# Side-chain choices in a minibinder against a YopX family protein

Target, a YopX family protein from Eubacteriales: MREIKFRGYAVEEMINSQWIEDAFGVEDIEYTNGKISTYLLTPYGDYEVIKKSVGQYTGLKDKNGIDIYEGDIFKDYESRIKEVVWKDNGFKYKYKFVRSYMGEKYVETIYKELGNNTQDKRWGIEVIGNTYENPEVLEVKQWK

Starting minibinder, 63 residues: MSRSKPKIVSTPEAIIVTLTYAGQALIVISPASEGLTEEQAYRRARKAYREFVKEYRRRYLGR

Modelled complex:
């Protein structure tokens, strides 16, 4: 059974890392004025986090033993850049690539199952960032 | 679908935040004279809650 946990980027300044991990729950609090704050619930206390940074643990580790979360950006064994997402009742990865058709170039988005070999030394993946801190890593340059 | 009880109650006299840990309630009252928003009062309560949880764990779990 997969361990259920979440991460999120703390609103308050933290000492070692801004990322709150080991959260067993996420709670949104809506105030009378309609504003919403998001809190991660941990065994050691609850921390306000940036909502768009919140991601769930996939149950998998990368080749370096790093936990893979929803919203992580990774390189595969061919150095292709991919993003971890939740789609269609499962964790998947997505990536973009440019293809040519009738002399025109366009970007195609591909989704695939996040397999069980992510930790493999040769065929595994390497987490290199996340969509909250490193959104620019996912930008696709046009090809001529 | 029913909702959980509110954790924040705002009255003309105060903002009252109630948080529960291990079956015990922590109640944090921010008087209206302080002029806090609900968000500020909740954030204050969450910080107090963090200290409450630390004390509980030190006393009963992590001695």
């Amino acid at each position: 059974m997969r361990e259920i946990k979440f991460r999120g980027y703390a609103v308050e300044e933290m000492i070692n890392s801004q990322w709150i991990e080991d959260a067993f729950g996420v709670e949104d609090i809506e105030y009378t004025n309609g504003k919403i704050s998001t809190y991660l619930l941990t065994p050691y206390g609850d921390y306000e986090v940036i909502k768009k940074s919140v991601g769930q643990y996939t149950g998998l580790k990368d080749k370096n033993g790093i936990d893979i979360y929803e919203g992580d950006i990774f390189k595969d064994y061919e150095s292709r850049i991919k993003e971890v997402v939740w789609k269609d009742n499962g964790f998947k990865y997505k990536y973009k690539f440019v293809r040519s058709y009738m002399g025109e170039k366009y970007v195609e988005t591909i989704y695939k199952e996040l397999g069980n070999n992510t930790q493999d030394k040769r065929w595994g993946i390497e987490v290199i960032g996340n969509t909250y801190e490193n959104p620019e890593v996912l930008e696709v340059k046009q090809w001529k | 679908m029913s909702r959980s009880k509110p954790k924040i109650v705002s009255t003309p006299e105060a903002i009252i935040v109630t948080l529960t840990y291990a079956g015990q309630a922590l109640i944090v009252i921010s008087p209206a004279s302080e002029g806090l928003t609900e968000e500020q009062a909740y954030r204050r309560a969450r910080k107090a809650y963090r200290e409450f949880v630390k004390e509980y764990r030190r006393r009963y779990l992590g001695r």

The site is a surface of strands and adjoining loops. Target Ile29, Tyr31 and Tyr39 form a hydrophobic, aromatic patch, while target Glu12, Glu27, Asp46 and Glu48 supply negative charge. The binder lays a helix across this surface, with further contacts from its N-terminal loop and first strand.

All structures and binding effects here are computed rather than measured, reflecting how a structure prediction model judges the interface. Each design mutates the best binder so far, the incumbent, and is compared with it. Mutations are always on the binder and carry forward only when the design becomes the incumbent.

## The helix face and the terminal loops

Design 1 is Glu39→Lys. The original glutamate lies against target Tyr31 and forms a salt bridge with target Lys35, though it also sits near the like charge of target Glu48. The design ranks worse, so the starting binder stays. The model cannot place this mutant with confidence, leaving no new contacts to interpret. Plausibly, repelling target Lys35 costs more than is gained by easing the repulsion with target Glu48.

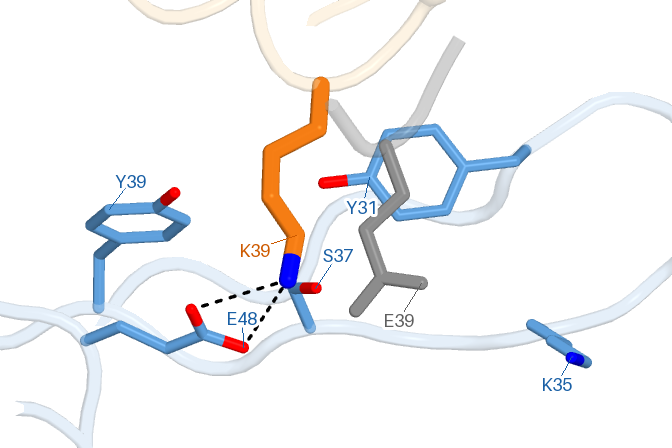
Glu39→Lys near target Tyr31, Lys35 and Glu48, with the old side chain gray, the new one orange and target residues blue. Here and below, any dashes link polar atoms that lie close in one sampled model; only those that persist from model to model count as bonds in the text.

Design 2 combines Tyr49→Phe and Val53→Ile on the helix. Tyr49 only grazes target Asp46, and Val53 has similarly faint contact with target Pro43, Tyr44 and Gly45. The pair is predicted to strengthen binding, and this becomes the incumbent. The new residues brush the same partners, so the contacts do not explain the gain. Losing a hydroxyl and adding a methylene may give a better nonpolar fit, but neither mutation can be credited alone.

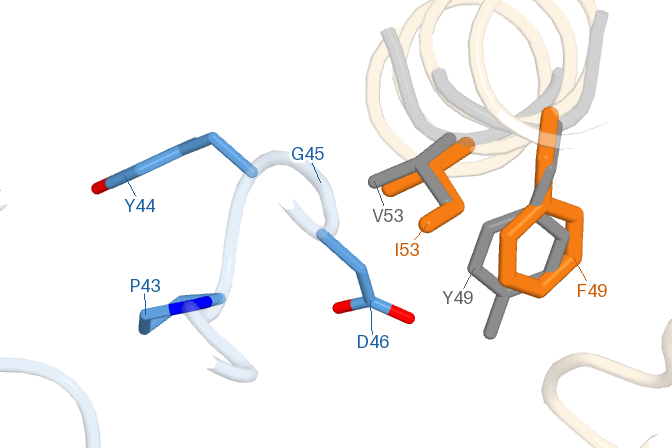
Tyr49→Phe and Val53→Ile beside target Pro43, Tyr44, Gly45 and Asp46.

Design 3 makes Arg3→Met in the N-terminal loop, where arginine hydrogen-bonds to the backbone of target Thr42 and pairs with target Asp46. By the model, this variant is less likely to bind. Methionine retains only a glancing contact with target Asp46. It is long and flexible but has neither a charge nor a side-chain hydrogen-bond donor, which probably accounts for the loss.

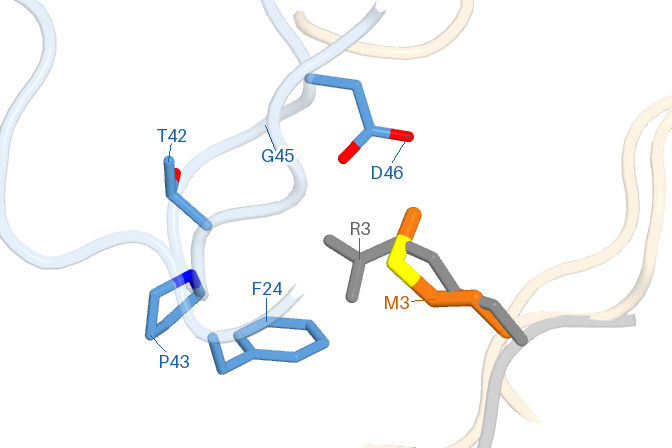
Arg3→Met with target Phe24, Thr42 and Asp46.

Design 4 pairs Pro6→Ile in that loop with Arg57→Ala on the helix. Pro6 rests on target Glu27, and Arg57 on target Tyr44. The result is inferior by the score. The binder adopts a different pose, in which Ile6 contacts target Glu27 and Ile29 and makes backbone hydrogen bonds with target Asp28 and Glu30, while Ala57 has no lasting partner. A looser loop or the lost tyrosine contact could be responsible, and this design cannot separate them.

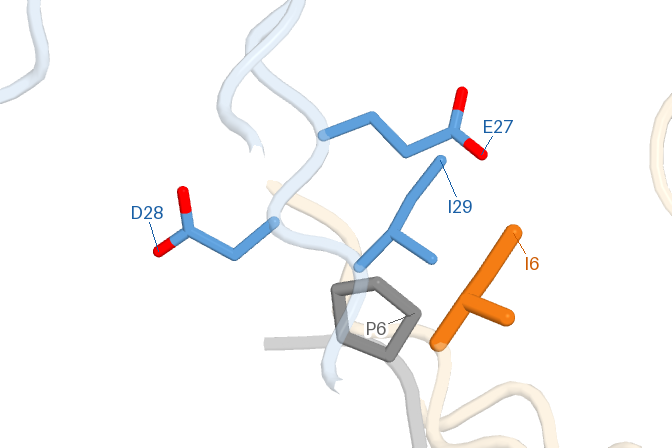
Pro6→Ile near target Glu27, Asp28 and Ile29, with the old binder overlaid on the new pose.

Design 5 reverses a charge at the C-terminus with Arg63→Glu. The arginine has no persistent contact with the target. This design ranks better and takes over as incumbent, keeping Phe49 and Ile53. Glu63 merely skims target Tyr44, too little to explain the result. An indirect electrostatic effect on the binder's arginine-rich end is one possibility.

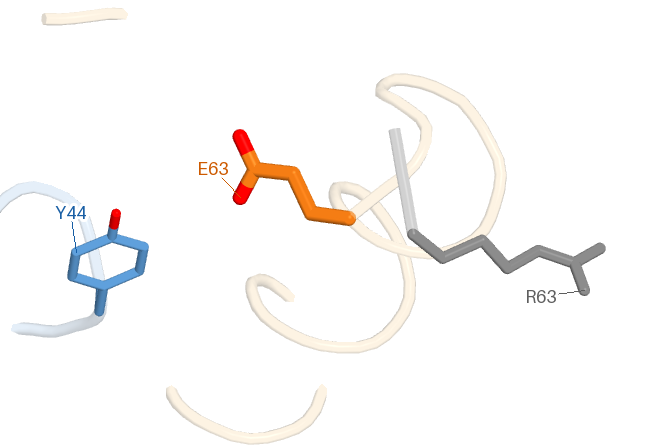
Arg63→Glu and target Tyr44.

## Across the acidic residues and the aromatic patch

Design 6 is Arg50→Tyr. This helix arginine forms a salt bridge with target Glu12 and leans on target Tyr47. The mutation is predicted to weaken binding sharply. Tyr50 instead hydrogen-bonds to the backbone of target Pro43 and lies against target Tyr44 and Gly45. The pose shifts: binder Arg43 picks up target Glu12, but binder Arg3 loses its bond to target Thr42. Arg50 therefore seems to help position the whole binder, in addition to matching a local charge.

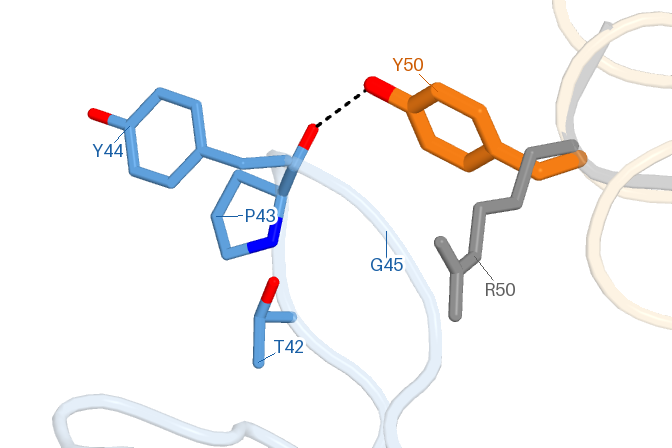
Arg50→Tyr near target Thr42, Pro43, Tyr44 and Gly45, with the old binder superimposed on the new pose.

Design 7 makes Tyr42→His, at the helix position that sits on target Ile29, Tyr31 and Tyr39. It is superior by the score and becomes the incumbent. Histidine keeps those packing partners and adds a hydrogen bond to target Tyr31. Nearby, binder Pro6 moves from target Glu27 to target Ile29, which binder Ile8 releases. The likely advantage is a smaller ring that still covers the patch while offering a nitrogen for hydrogen bonding.

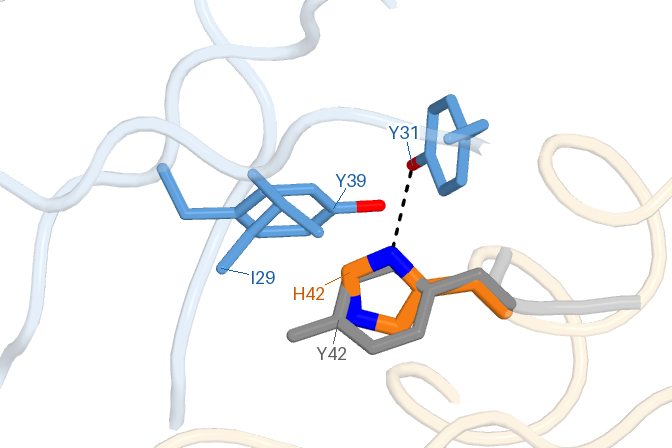
Tyr42→His against target Ile29, Tyr31 and Tyr39.

Design 8 tries Arg58→Lys late in the helix, where the arginine has no stable target partner. The ranking is essentially unchanged, and the incumbent keeps Arg58. Lysine finds no partner either, as seems reasonable for a charge-preserving swap outside the interface.

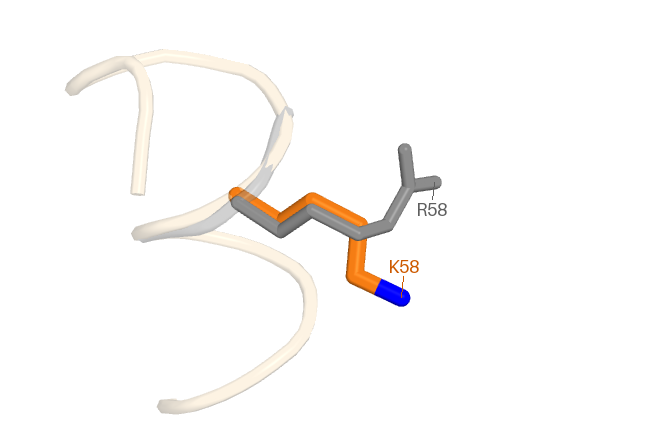
Arg58→Lys, with no target residue near enough to draw.

Design 9 combines His42→Glu and Lys47→Arg. His42 covers the aromatic patch and bonds to target Tyr31, while Lys47, further along the helix, just reaches target Glu12. Together the mutations rank far worse. Yet Glu42 keeps the same packing partners and hydrogen bond, and Arg47 gains a salt bridge with target Glu12. The contacts alone would suggest an improvement. The cost of stripping water from a carboxylate on a hydrophobic patch is a plausible explanation, although neither mutation is isolated here.

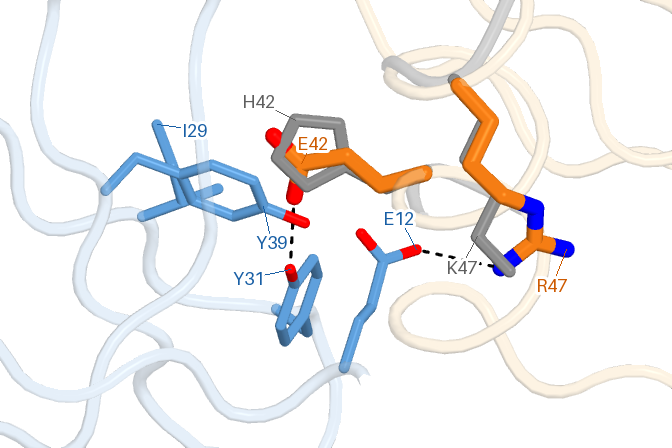
His42→Glu and Lys47→Arg with target Glu12, Ile29, Tyr31 and Tyr39.

Design 10 applies Arg3→Met to an incumbent that now carries His42 and Glu63. Arg3 still engages target Asp46 and the backbone of target Thr42. The model finds this version much less likely to bind. Methionine now settles against target Leu41 and Asp46, and binder His42 and Arg50 gain hydrogen bonds, but binder Arg46 loses its salt bridge with target Glu27. In both backgrounds, nonpolar contact appears to be a poor substitute for arginine's polar anchoring.

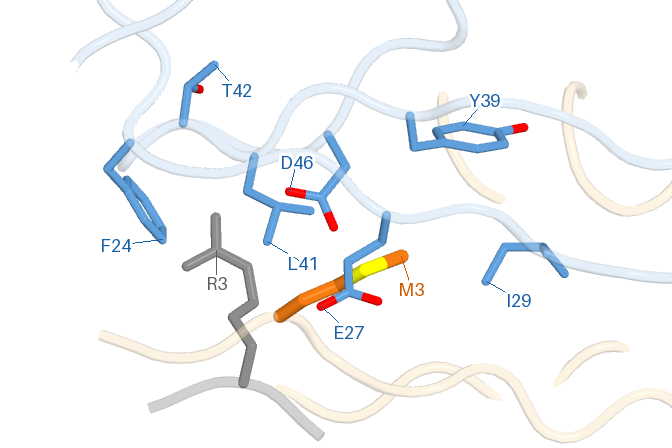
Arg3→Met among target Phe24, Glu27, Leu41, Thr42 and Asp46.

Design 11 is Lys47→His, replacing the lysine that lightly touches target Glu12. Predicted binding stays about level, so Lys47 remains. Histidine does form a hydrogen bond with target Glu12. At the rim of an interface, such a bond may be worth little more than the bonds to water it replaces.

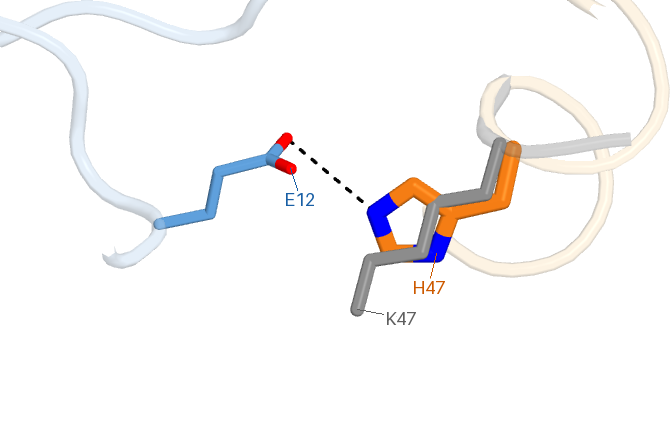
Lys47→His beside target Glu12.

Design 12 makes His42→Asp, replacing the ring that spans target Ile29, Tyr31 and Tyr39. It ranks worse than the incumbent. Aspartate still contacts and hydrogen-bonds to target Tyr31 but no longer covers the rest of the patch, and binder Arg3 loses its bond to target Thr42. A short, charged side chain probably suits this surface poorly, even with the hydrogen bond intact.

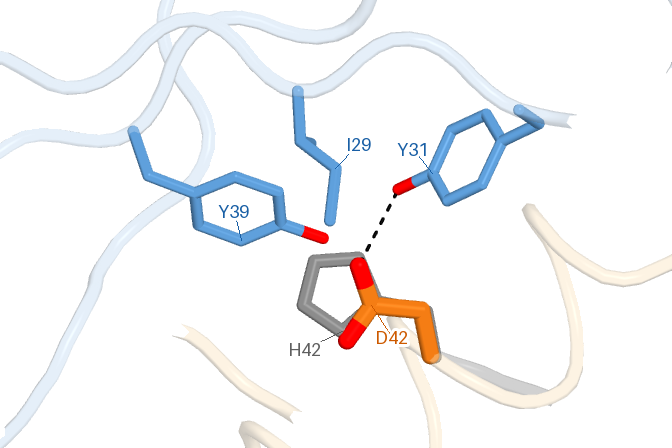
His42→Asp with target Ile29, Tyr31 and Tyr39.

## Around target Ile29 and the edges of the site

Design 13 is Pro6→Thr. In the incumbent, this loop proline rests on target Ile29. Weaker binding is predicted. Threonine keeps that contact and adds hydrogen bonding to target Glu27, so lost contacts are not an evident cause. Proline's restricted backbone may hold the loop in a useful shape, an idea also consistent with the earlier design containing Ile6.

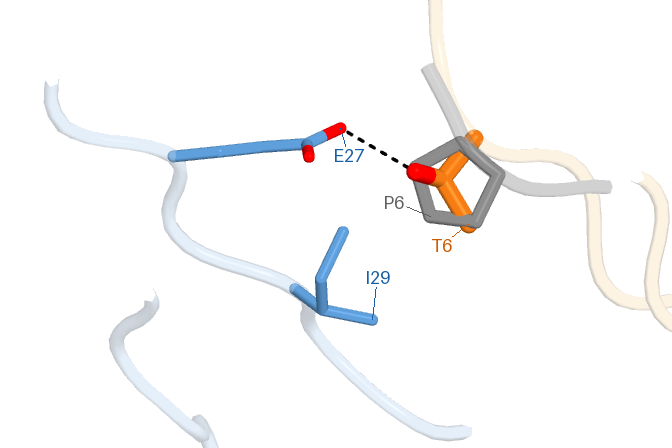
Pro6→Thr next to target Glu27 and Ile29.

Design 14 tries His42→Val, where histidine provides both packing across the patch and a bond to target Tyr31. By the score, it is greatly inferior. Valine touches target Tyr31 and Tyr39, but misses target Ile29 and cannot make the side-chain hydrogen bond. Taken together, the variants here suggest that the position rewards a combination of ring-like coverage, a well-placed polar atom and no negative charge.

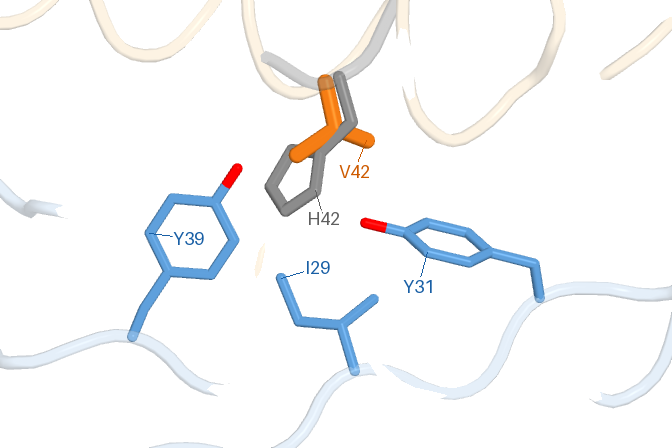
His42→Val facing target Ile29, Tyr31 and Tyr39.

Design 15 makes Tyr21→Asn in the binder's second strand, where tyrosine has only marginal contact with target Pro43. The design ranks far worse. Asparagine makes no sustained target contact, binder Arg3 loses its links to target Thr42 and Asp46, and binder Glu38 stops packing against target Thr32. The large ring may support the binder's fold or position its N-terminal loop, which would make it important despite its slight direct contact.

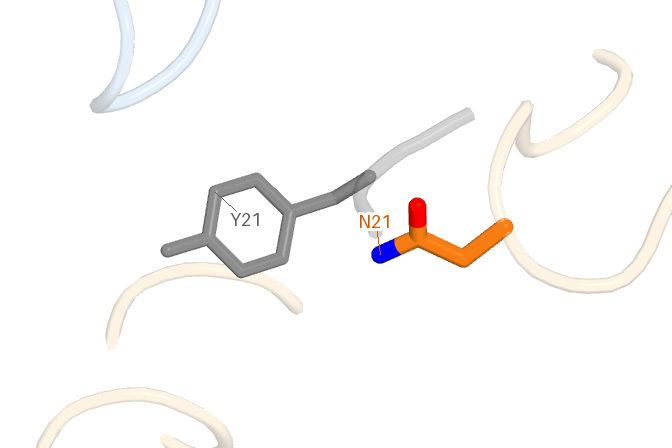
Tyr21→Asn, with the old binder overlaid on the new pose and no target residue close enough to show.

Design 16 is Lys5→His in the N-terminal loop, where lysine brushes target Glu27 and Asp28. It is about as likely to bind as the incumbent, by the model, and is not adopted. Histidine lies against target Glu27 and hydrogen-bonds to it. That closer contact may simply offset the loss of a positive charge near acidic residues.

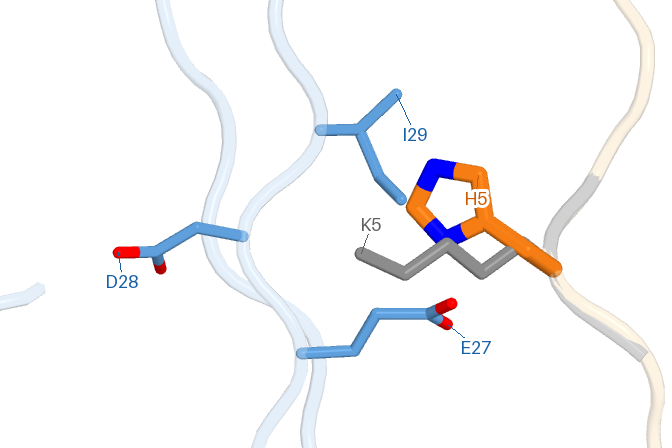
Lys5→His near target Glu27, Asp28 and Ile29.

## The interface as a whole

The best binder overall is design 7: MSRSKPKIVSTPEAIIVTLTYAGQALIVISPASEGLTEEQAHRRARKAFREFIKEYRRRYLGE

It carries Tyr42→His, Tyr49→Phe, Val53→Ile and Arg63→Glu. It ranks far better than the starting binder, and its interface is predicted with confidence.

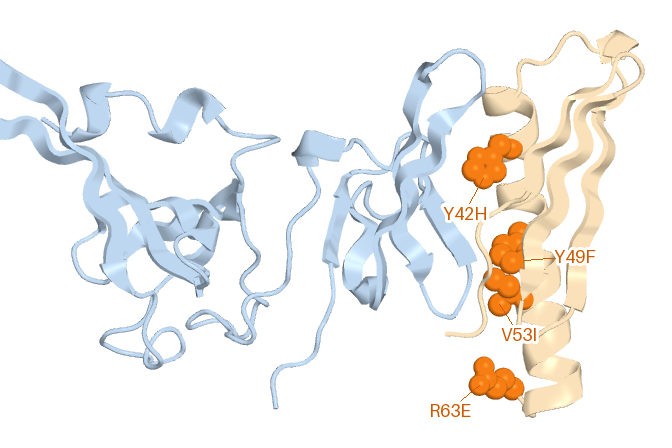
The whole final complex, with the target pale blue, the binder pale orange and side chains that differ from the start as orange spheres.

The predictions favor a compact, hydrogen-bonding ring at binder position 42, over target Ile29, Tyr31 and Tyr39. Histidine does best among the residues tried, ahead of tyrosine. Binder Pro6 and Ile8 add packing on the same patch, while Glu38 bonds to target Thr32 and Glu39 pairs with target Lys35.

Against the acidic residues, the favored binder presents arginines: Arg3 to target Asp46, Arg43 to target Glu48, Arg46 to target Glu27 and Asp46, and Arg50 to target Glu12. Single mutations support keeping Arg3 and Arg50, whereas the case for Arg43 and Arg46 rests on modelled contacts alone. Binder Ile53 and Arg57 cover target Tyr44. The predictions also favor Phe49 and Ile53 as a pair, Glu63 at the terminus, and Tyr21 as a probable structural support. Binder positions 5, 47 and 58 tolerate the single substitutions tried, without benefit.

By these predictions, the changes to avoid are acidic or small aliphatic residues at binder position 42, a charge reversal at 39, uncharged replacements for Arg3 or Arg50, and the loss of Pro6 or the Tyr21 ring. An extra hydrogen bond at the rim is not, by itself, enough to improve predicted binding.